Q: What is the target, and where does the binder sit?

A: It is an acyl carrier protein from Amycolatopsis, possibly one domain of a longer chain. The binder, a nanobody, covers a site of helices and loops where charged and nonpolar side chains mix. Nothing here is made or tested in a lab: structures and binding effects are all predictions.

Q: The target sequence is MSTTEEQVRTLLIEKLRVKPDALGADVTLEELSFDSLVLIELSLLLEKRFGIRLAEGELTGEHSIAGVAELVDGKEAAVR

The starting nanobody, numbered sequentially along its chain, is EVQLVESGGGLVQAGGSLRLSCAASGFPFSDYPMYWYRQAPGKEREWVAAIYRSGRTVYADSVKGRFTISRDNSKNTVYLQMNSLKPEDTAVYYCNVSMFPGVGGELDYWGQGTQVTVSS

Folding the sequences together gives this model.
């Protein structure tokens, strides 16, 4: 598990109150019943935590936790 | 009012099987993941299995290959088929749903639990 994936998991648990149990890397945000409002909240949290920008629609319910971490990693590399 | 009612527990010898049921009401059942937890005497409650709204399942390592979670959205019911039971599976088993993730909190609802006792 990458450091970014661990940080994303922590944001989900601590800020969005997702249950820590059953948070495998391949579970999707839609499977966790995230709606468009929660996706917006997560996008803002990711931008703040990682110093990145996410365009409308870049983060979707189809992303897994690992997929969110990959998105963040790609954005962090581009900011450098 | 959200209600979760577990049933199907009992006394069974090691190597045996039990099927637990959890009847759910008071919320849009098919929209949420459902969970099974268990708590042995003197121990913390631990996660056992989850089934997502998609029907995809995940299991704790200690039960993988022996337990199967399933759901029937037409009956608002989640099941836990427990095979190859061991004395260490002895616990009260709880059904759980967690709703409304987001800033401001989620709502956790728990059933009353059903006792499973596995004799050696």
């Amino acid at each position: 598990m990458s450091t970014t994936e661990e940080q994303v998991r922590t944001l989900l648990i601590e800020k969005l109150r997702v249950k820590p149990d059953a948070l495998g890397a391949d579970v999707t945000l839609e499977e966790l019943s995230f709606d468009s409002l929660v996706l917006i909240e997560l996008s803002l949290l990711l931008e703040k935590r990682f110093g990145i920008r996410l365009a409308e629609g870049e983060l979707t319910g189809e992303h897994s936790i690992a997929g969110v971490a990959e998105l963040v990693d790609g954005k962090e590399a581009a900011v450098r | 009012e959200v209600q979760l009612v577990e049933s199907g527990g009992g006394l069974v010898q090691a190597g045996g099987s039990l099927r637990l049921s959890c009847a759910a009401s008071g919320f849009p059942f098919s929209d949420y993941p459902m969970y099974w937890y268990r708590q042995a005497p003197g121990k913390e409650r631990e996660w056992v299995a989850a089934i997502y709204r998609s029907g995809r399942t995940v299991y704790a390592d200690s039960v993988k290959g022996r337990f199967t979670i399933s759901r029937d959205n037409s009956k608002n019911t989640v099941y836990l088929q427990m095979n190859s039971l061991k004395p260490e599976d002895t616990a009260v088993y709880y059904c759980n749903v967690s709703m409304f993730p987001g800033v401001g909190g989620e709502l956790d609802y728990w059933g009353q639990g059903t006792q499973v006792t596995v004799s050696s």

In round one, the binder takes P to L at position 101, G to D at 102 and G to R at 104, all in CDR3. P101 rests on target F34, G102 hydrogen-bonds with target L16 backbone to backbone, and G104 has no steady partner. Keep or drop?

A: Drop it; predicted binding suffers, and the binder's placement becomes uncertain. The loop may need its flexible glycines, but no mutation can be singled out.

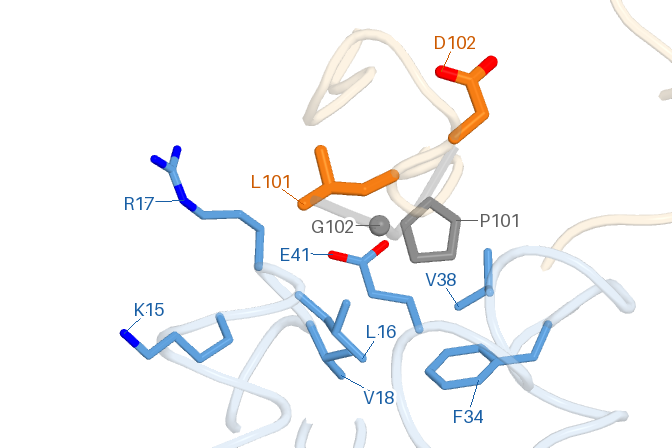
P to L at 101 and G to D at 102 near target L16 and F34, with old side chains gray, new ones orange and target residues blue. Only one of the repeated predictions is pictured each time, with dashes for its possible hydrogen bonds; the discussion ignores those that don't recur across predictions.

Q: Next come F to Y at position 100 and E to V at 106, in CDR3. F100 has no steady contact; E106 leans on target R17. Is this a stronger binder?

A: No, it is predicted to bind about as well. Y100 meets target V18 and F34, and V106 keeps R17. The pose shifts, loosening contacts with target K19 and E31, so gains and losses may cancel.

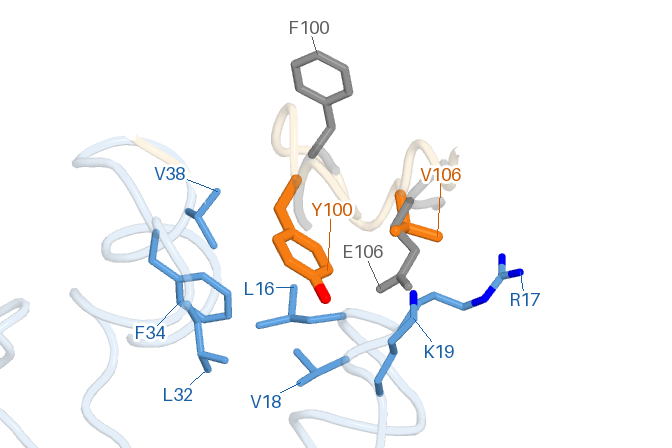
F to Y at 100 and E to V at 106, near target R17, V18 and F34.

Q: Take Y to N at position 35 in CDR1 and Y to H at 52 in CDR2. Y35 lies against target K19; Y52 hydrogen-bonds to target A22's backbone and covers V27 and E31. Does affinity improve?

A: No, predicted affinity drops sharply, leaving no reliable pose. Smaller side chains probably cannot replace the tyrosines' broad packing.

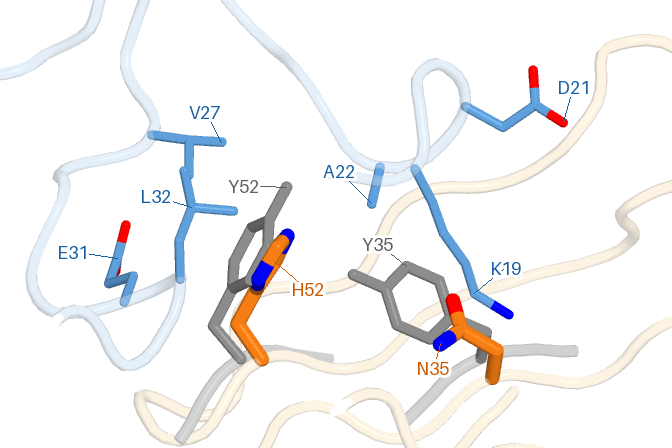
Y to N at 35 and Y to H at 52, near target K19, A22 and E31.

Q: Now D to S at position 31 in CDR1, whose backbone hydrogen-bonds to target S33, and Y to D at 52, the contact with target A22, V27 and E31. Would you keep this?

A: No; modelled binding suffers badly, with no dependable placement. Losing the ring and putting an acid near target E31 could both hurt.

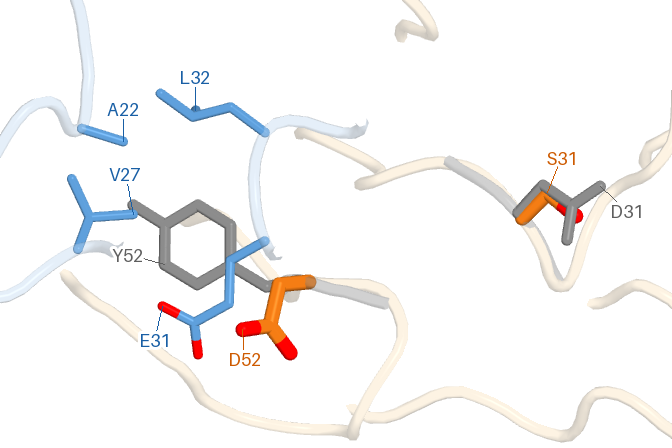
Y to D at 52 and D to S at 31, overlaid on the earlier pose near target V27 and E31.

Q: This round pairs Y to T at position 52, replacing that same ring, with R to G at 56. In CDR2, R56 forms salt bridges with target D26 and E31. Stronger?

A: No, far weaker in the prediction, and the pose is unresolved. Every replacement of Y52 so far fares badly, suggesting it matters, though it never changes alone.

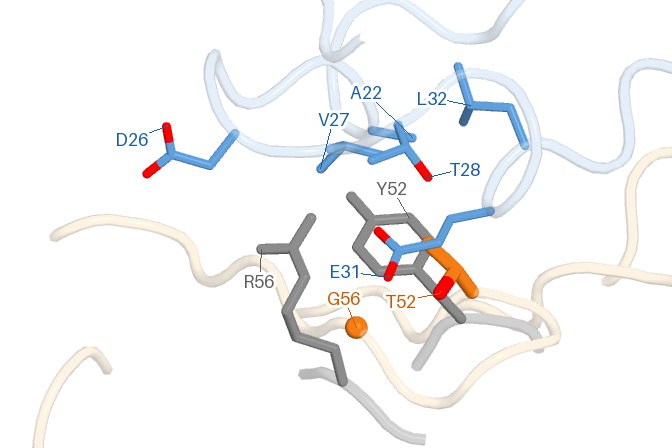
Y to T at 52 and R to G at 56, near target D26, V27 and E31.

Q: Consider Y to D at position 35, R to V at 53 and P to M at 101. The old residues touch target K19, E31 and F34, respectively. Does affinity rise?

A: No, computed affinity falls steeply, with no trustworthy pose. An acid near K19 might look attractive, but it does not rescue this combination.

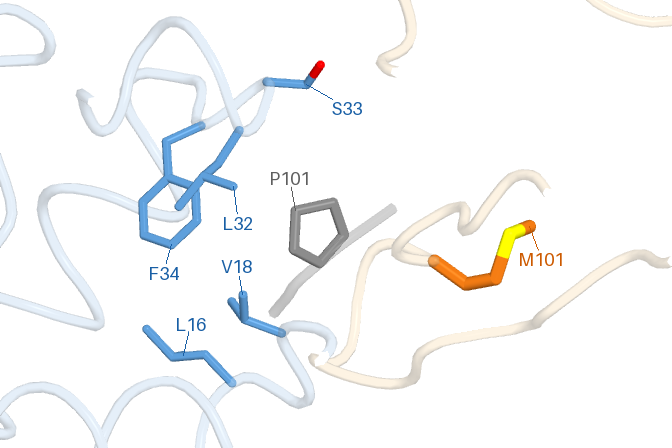
P to M at 101, overlaid on the earlier pose near target V18 and F34.

Q: What about R to V at position 56 alone, where arginine pairs with target D26 and E31? Keep or drop?

A: Drop it; predicted binding suffers and the placement is doubtful. Valine cannot form salt bridges, which this baseline may rely on.

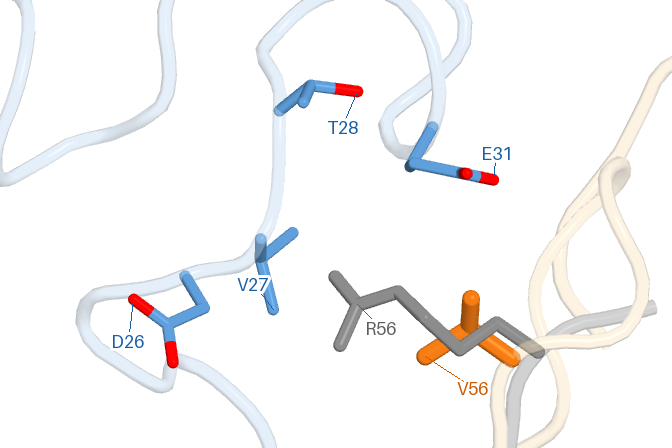
R to V at 56, near target D26 and E31.

Q: And E to V at position 106 alone, beside target R17? Is that stronger?

A: No, expected binding is about the same. V106 keeps R17, suggesting the negative charge is dispensable. Binder F100 gains target V18 and F34, while S98, P101 and G102 lose contacts.

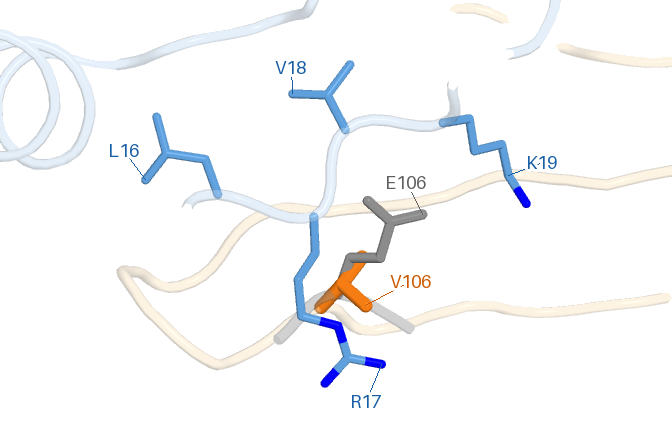
E to V at 106, near target R17.

Q: Next are P to T at position 33 in CDR1, M to I at 99 and F to Y at 100. P33 grazes target E31 and S33; the CDR3 pair has no steady contact. Does affinity improve?

A: Yes, predicted affinity improves, and this becomes the baseline. T33 hydrogen-bonds to target E31's backbone, which proline cannot do, and binder R53 reaches target E30. I99 and Y100 make no lasting contact. The new bond is a plausible cause, though not isolated.

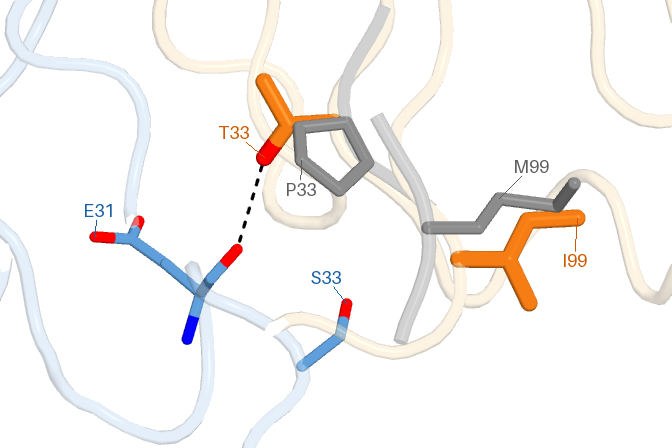
P to T at 33 and M to I at 99, with target E31 and S33.

Q: On that baseline comes R to L at position 56. The arginine bridges to target D26 and E31 and hydrogen-bonds to D26's backbone. Keep it?

A: Drop it; modelled binding suffers greatly and no clear pose emerges. Leucine offers none of those polar links, and apparently nothing here compensates.

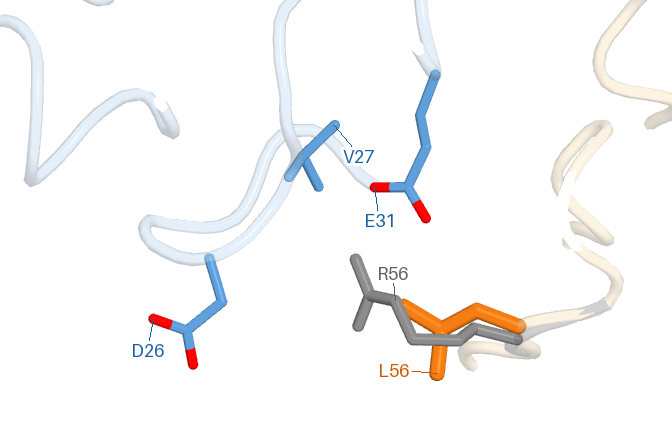
R to L at 56, near target D26 and E31.

Q: Take E to V at position 106, where glutamate now only brushes target R17. Stronger?

A: No, predicted binding is similar, so the baseline stays. V106 settles against R17, and binder V103 and G104 add contacts with target E41, without evident benefit.

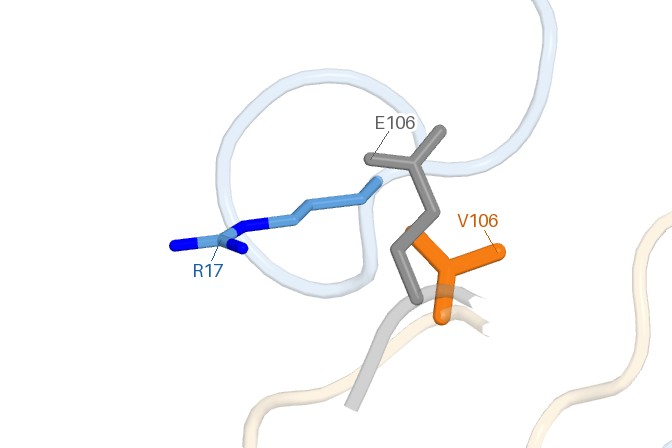
E to V at 106, beside target R17.

Q: Now T to S at position 33 and G to Q at 102. These hydrogen-bond to the backbones of target E31 and L16, respectively. Does affinity improve?

A: No, computed affinity drops. Serine keeps its bond, but Q102 loses L16, and contacts with target D21, A22 and S33 fade. The glycine's loss seems the likelier cause.

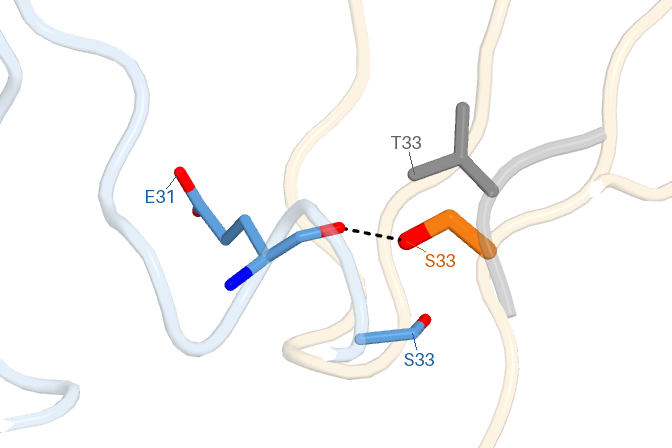
T to S at 33, with target E31 and S33.

Q: This round has T to D at position 33, which bonds to target E31's backbone, and R to P at 56, which pairs with target D26 and E31. Keep or drop?

A: Drop it; predicted binding suffers heavily, and the placement is unreliable. Adding an acid and removing a base beside an acidic patch probably causes repulsion, and proline may strain CDR2.

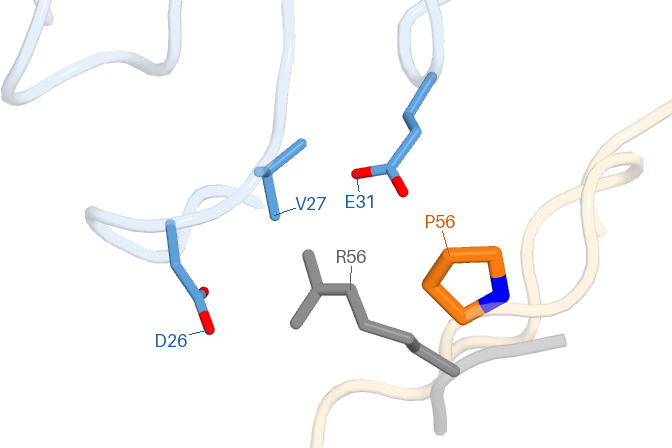
R to P at 56, near target D26 and E31.

Q: In CDR1, take D to T at position 31, Y to W at 32 and Y to P at 35. The first two contact target S33, the third K19. Is this stronger?

A: No, it is predicted to be much weaker, without a settled pose. Proline may distort the strand, or tryptophan may crowd the target.

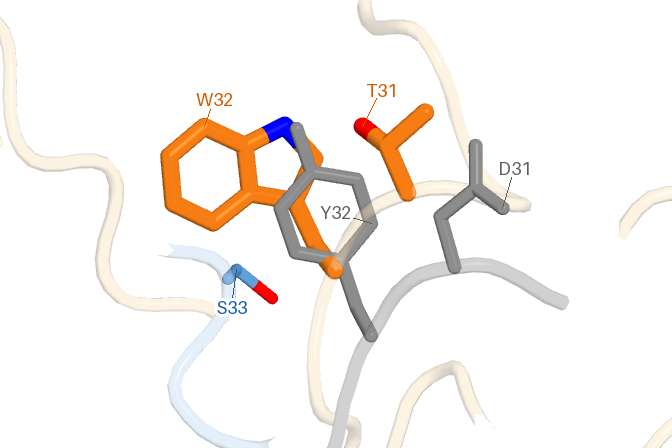
D to T at 31 and Y to W at 32, beside target S33.

Q: Next are R to L at position 56 and P to L at 101. R56 holds target D26 and E31; P101 lightly touches target L16, V18, L32, F34 and V38. Does affinity improve?

A: Yes, predicted affinity improves greatly, giving a new baseline. L56 only skims target E31, and L101 target V38. However, the backbones of binder R53 and S54 now hydrogen-bond to E31, and Y100 meets target R17. Since L56 alone scores poorly, L101 makes the difference in this pairing, perhaps by letting the loops reseat. The leucines' own contacts do not explain the gain.

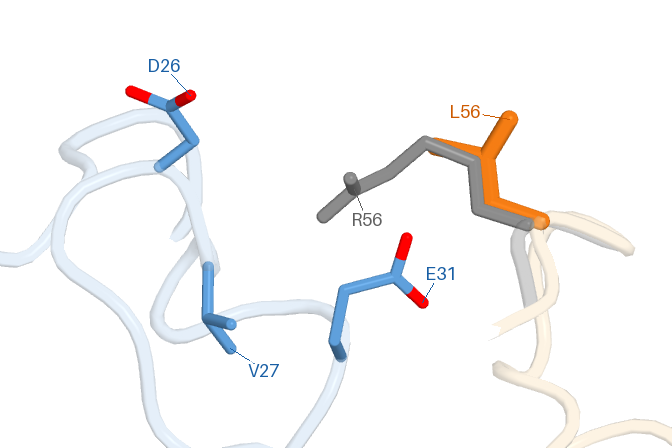
R to L at 56, near target D26, V27 and E31.

Q: Now E to V at position 106, with glutamate resting on target R17. Keep or drop?

A: Keep it; predicted binding improves. V106 still lies against R17, and binder S98 gains a hydrogen bond to target K19. This mutation is neutral on earlier baselines, so its value probably depends on the surrounding loop.

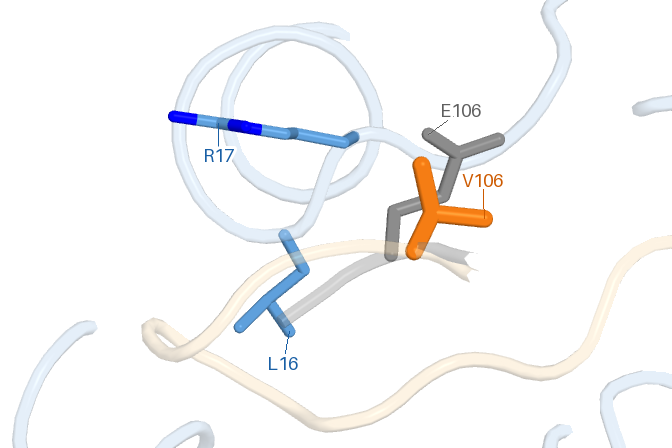
E to V at 106, near target L16 and R17.

Q: Which design is best overall?

A: That last one, predicted to bind far better than the start, with a confidently modelled interface. It carries T33, L56, I99, Y100, L101 and V106.

Its sequence is EVQLVESGGGLVQAGGSLRLSCAASGFPFSDYTMYWYRQAPGKEREWVAAIYRSGLTVYADSVKGRFTISRDNSKNTVYLQMNSLKPEDTAVYYCNVSIYLGVGGVLDYWGQGTQVTVSS

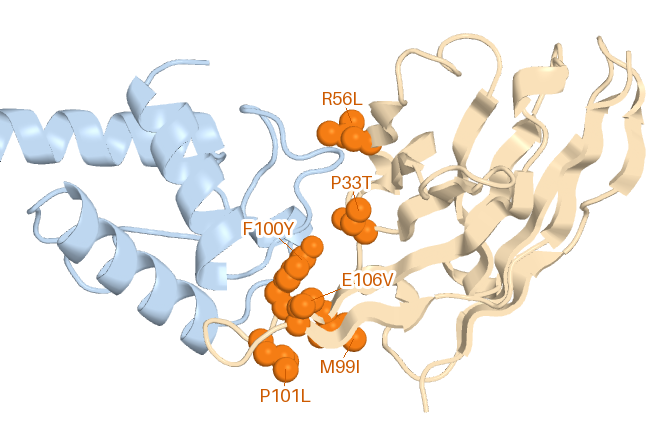
The final complex, with the target pale blue, the binder pale orange and changed side chains as orange spheres.

Q: What does this target want from a binder?

A: The predictions favor surrounding target K19 with binder tyrosines at 35 and 37, hydrogen-bonding N96 and S98, and acidic D108. Framework Y37 and W47 cover target D21 and A22. Around target E31, they favor aromatic Y52, a small hydroxyl side chain at 33, and hydrogen bonds from R53 and S54. In CDR3, Y100 spreads over target R17, V18, L32 and F34, while small nonpolar V103 and V106 meet target E41 and R17.

They disfavor variants that replace Y35, Y52 or G102, or add acids near target E31, although those mutations always come with others. Removing R56 is also disfavored, except where leucine there comes with leucine at 101.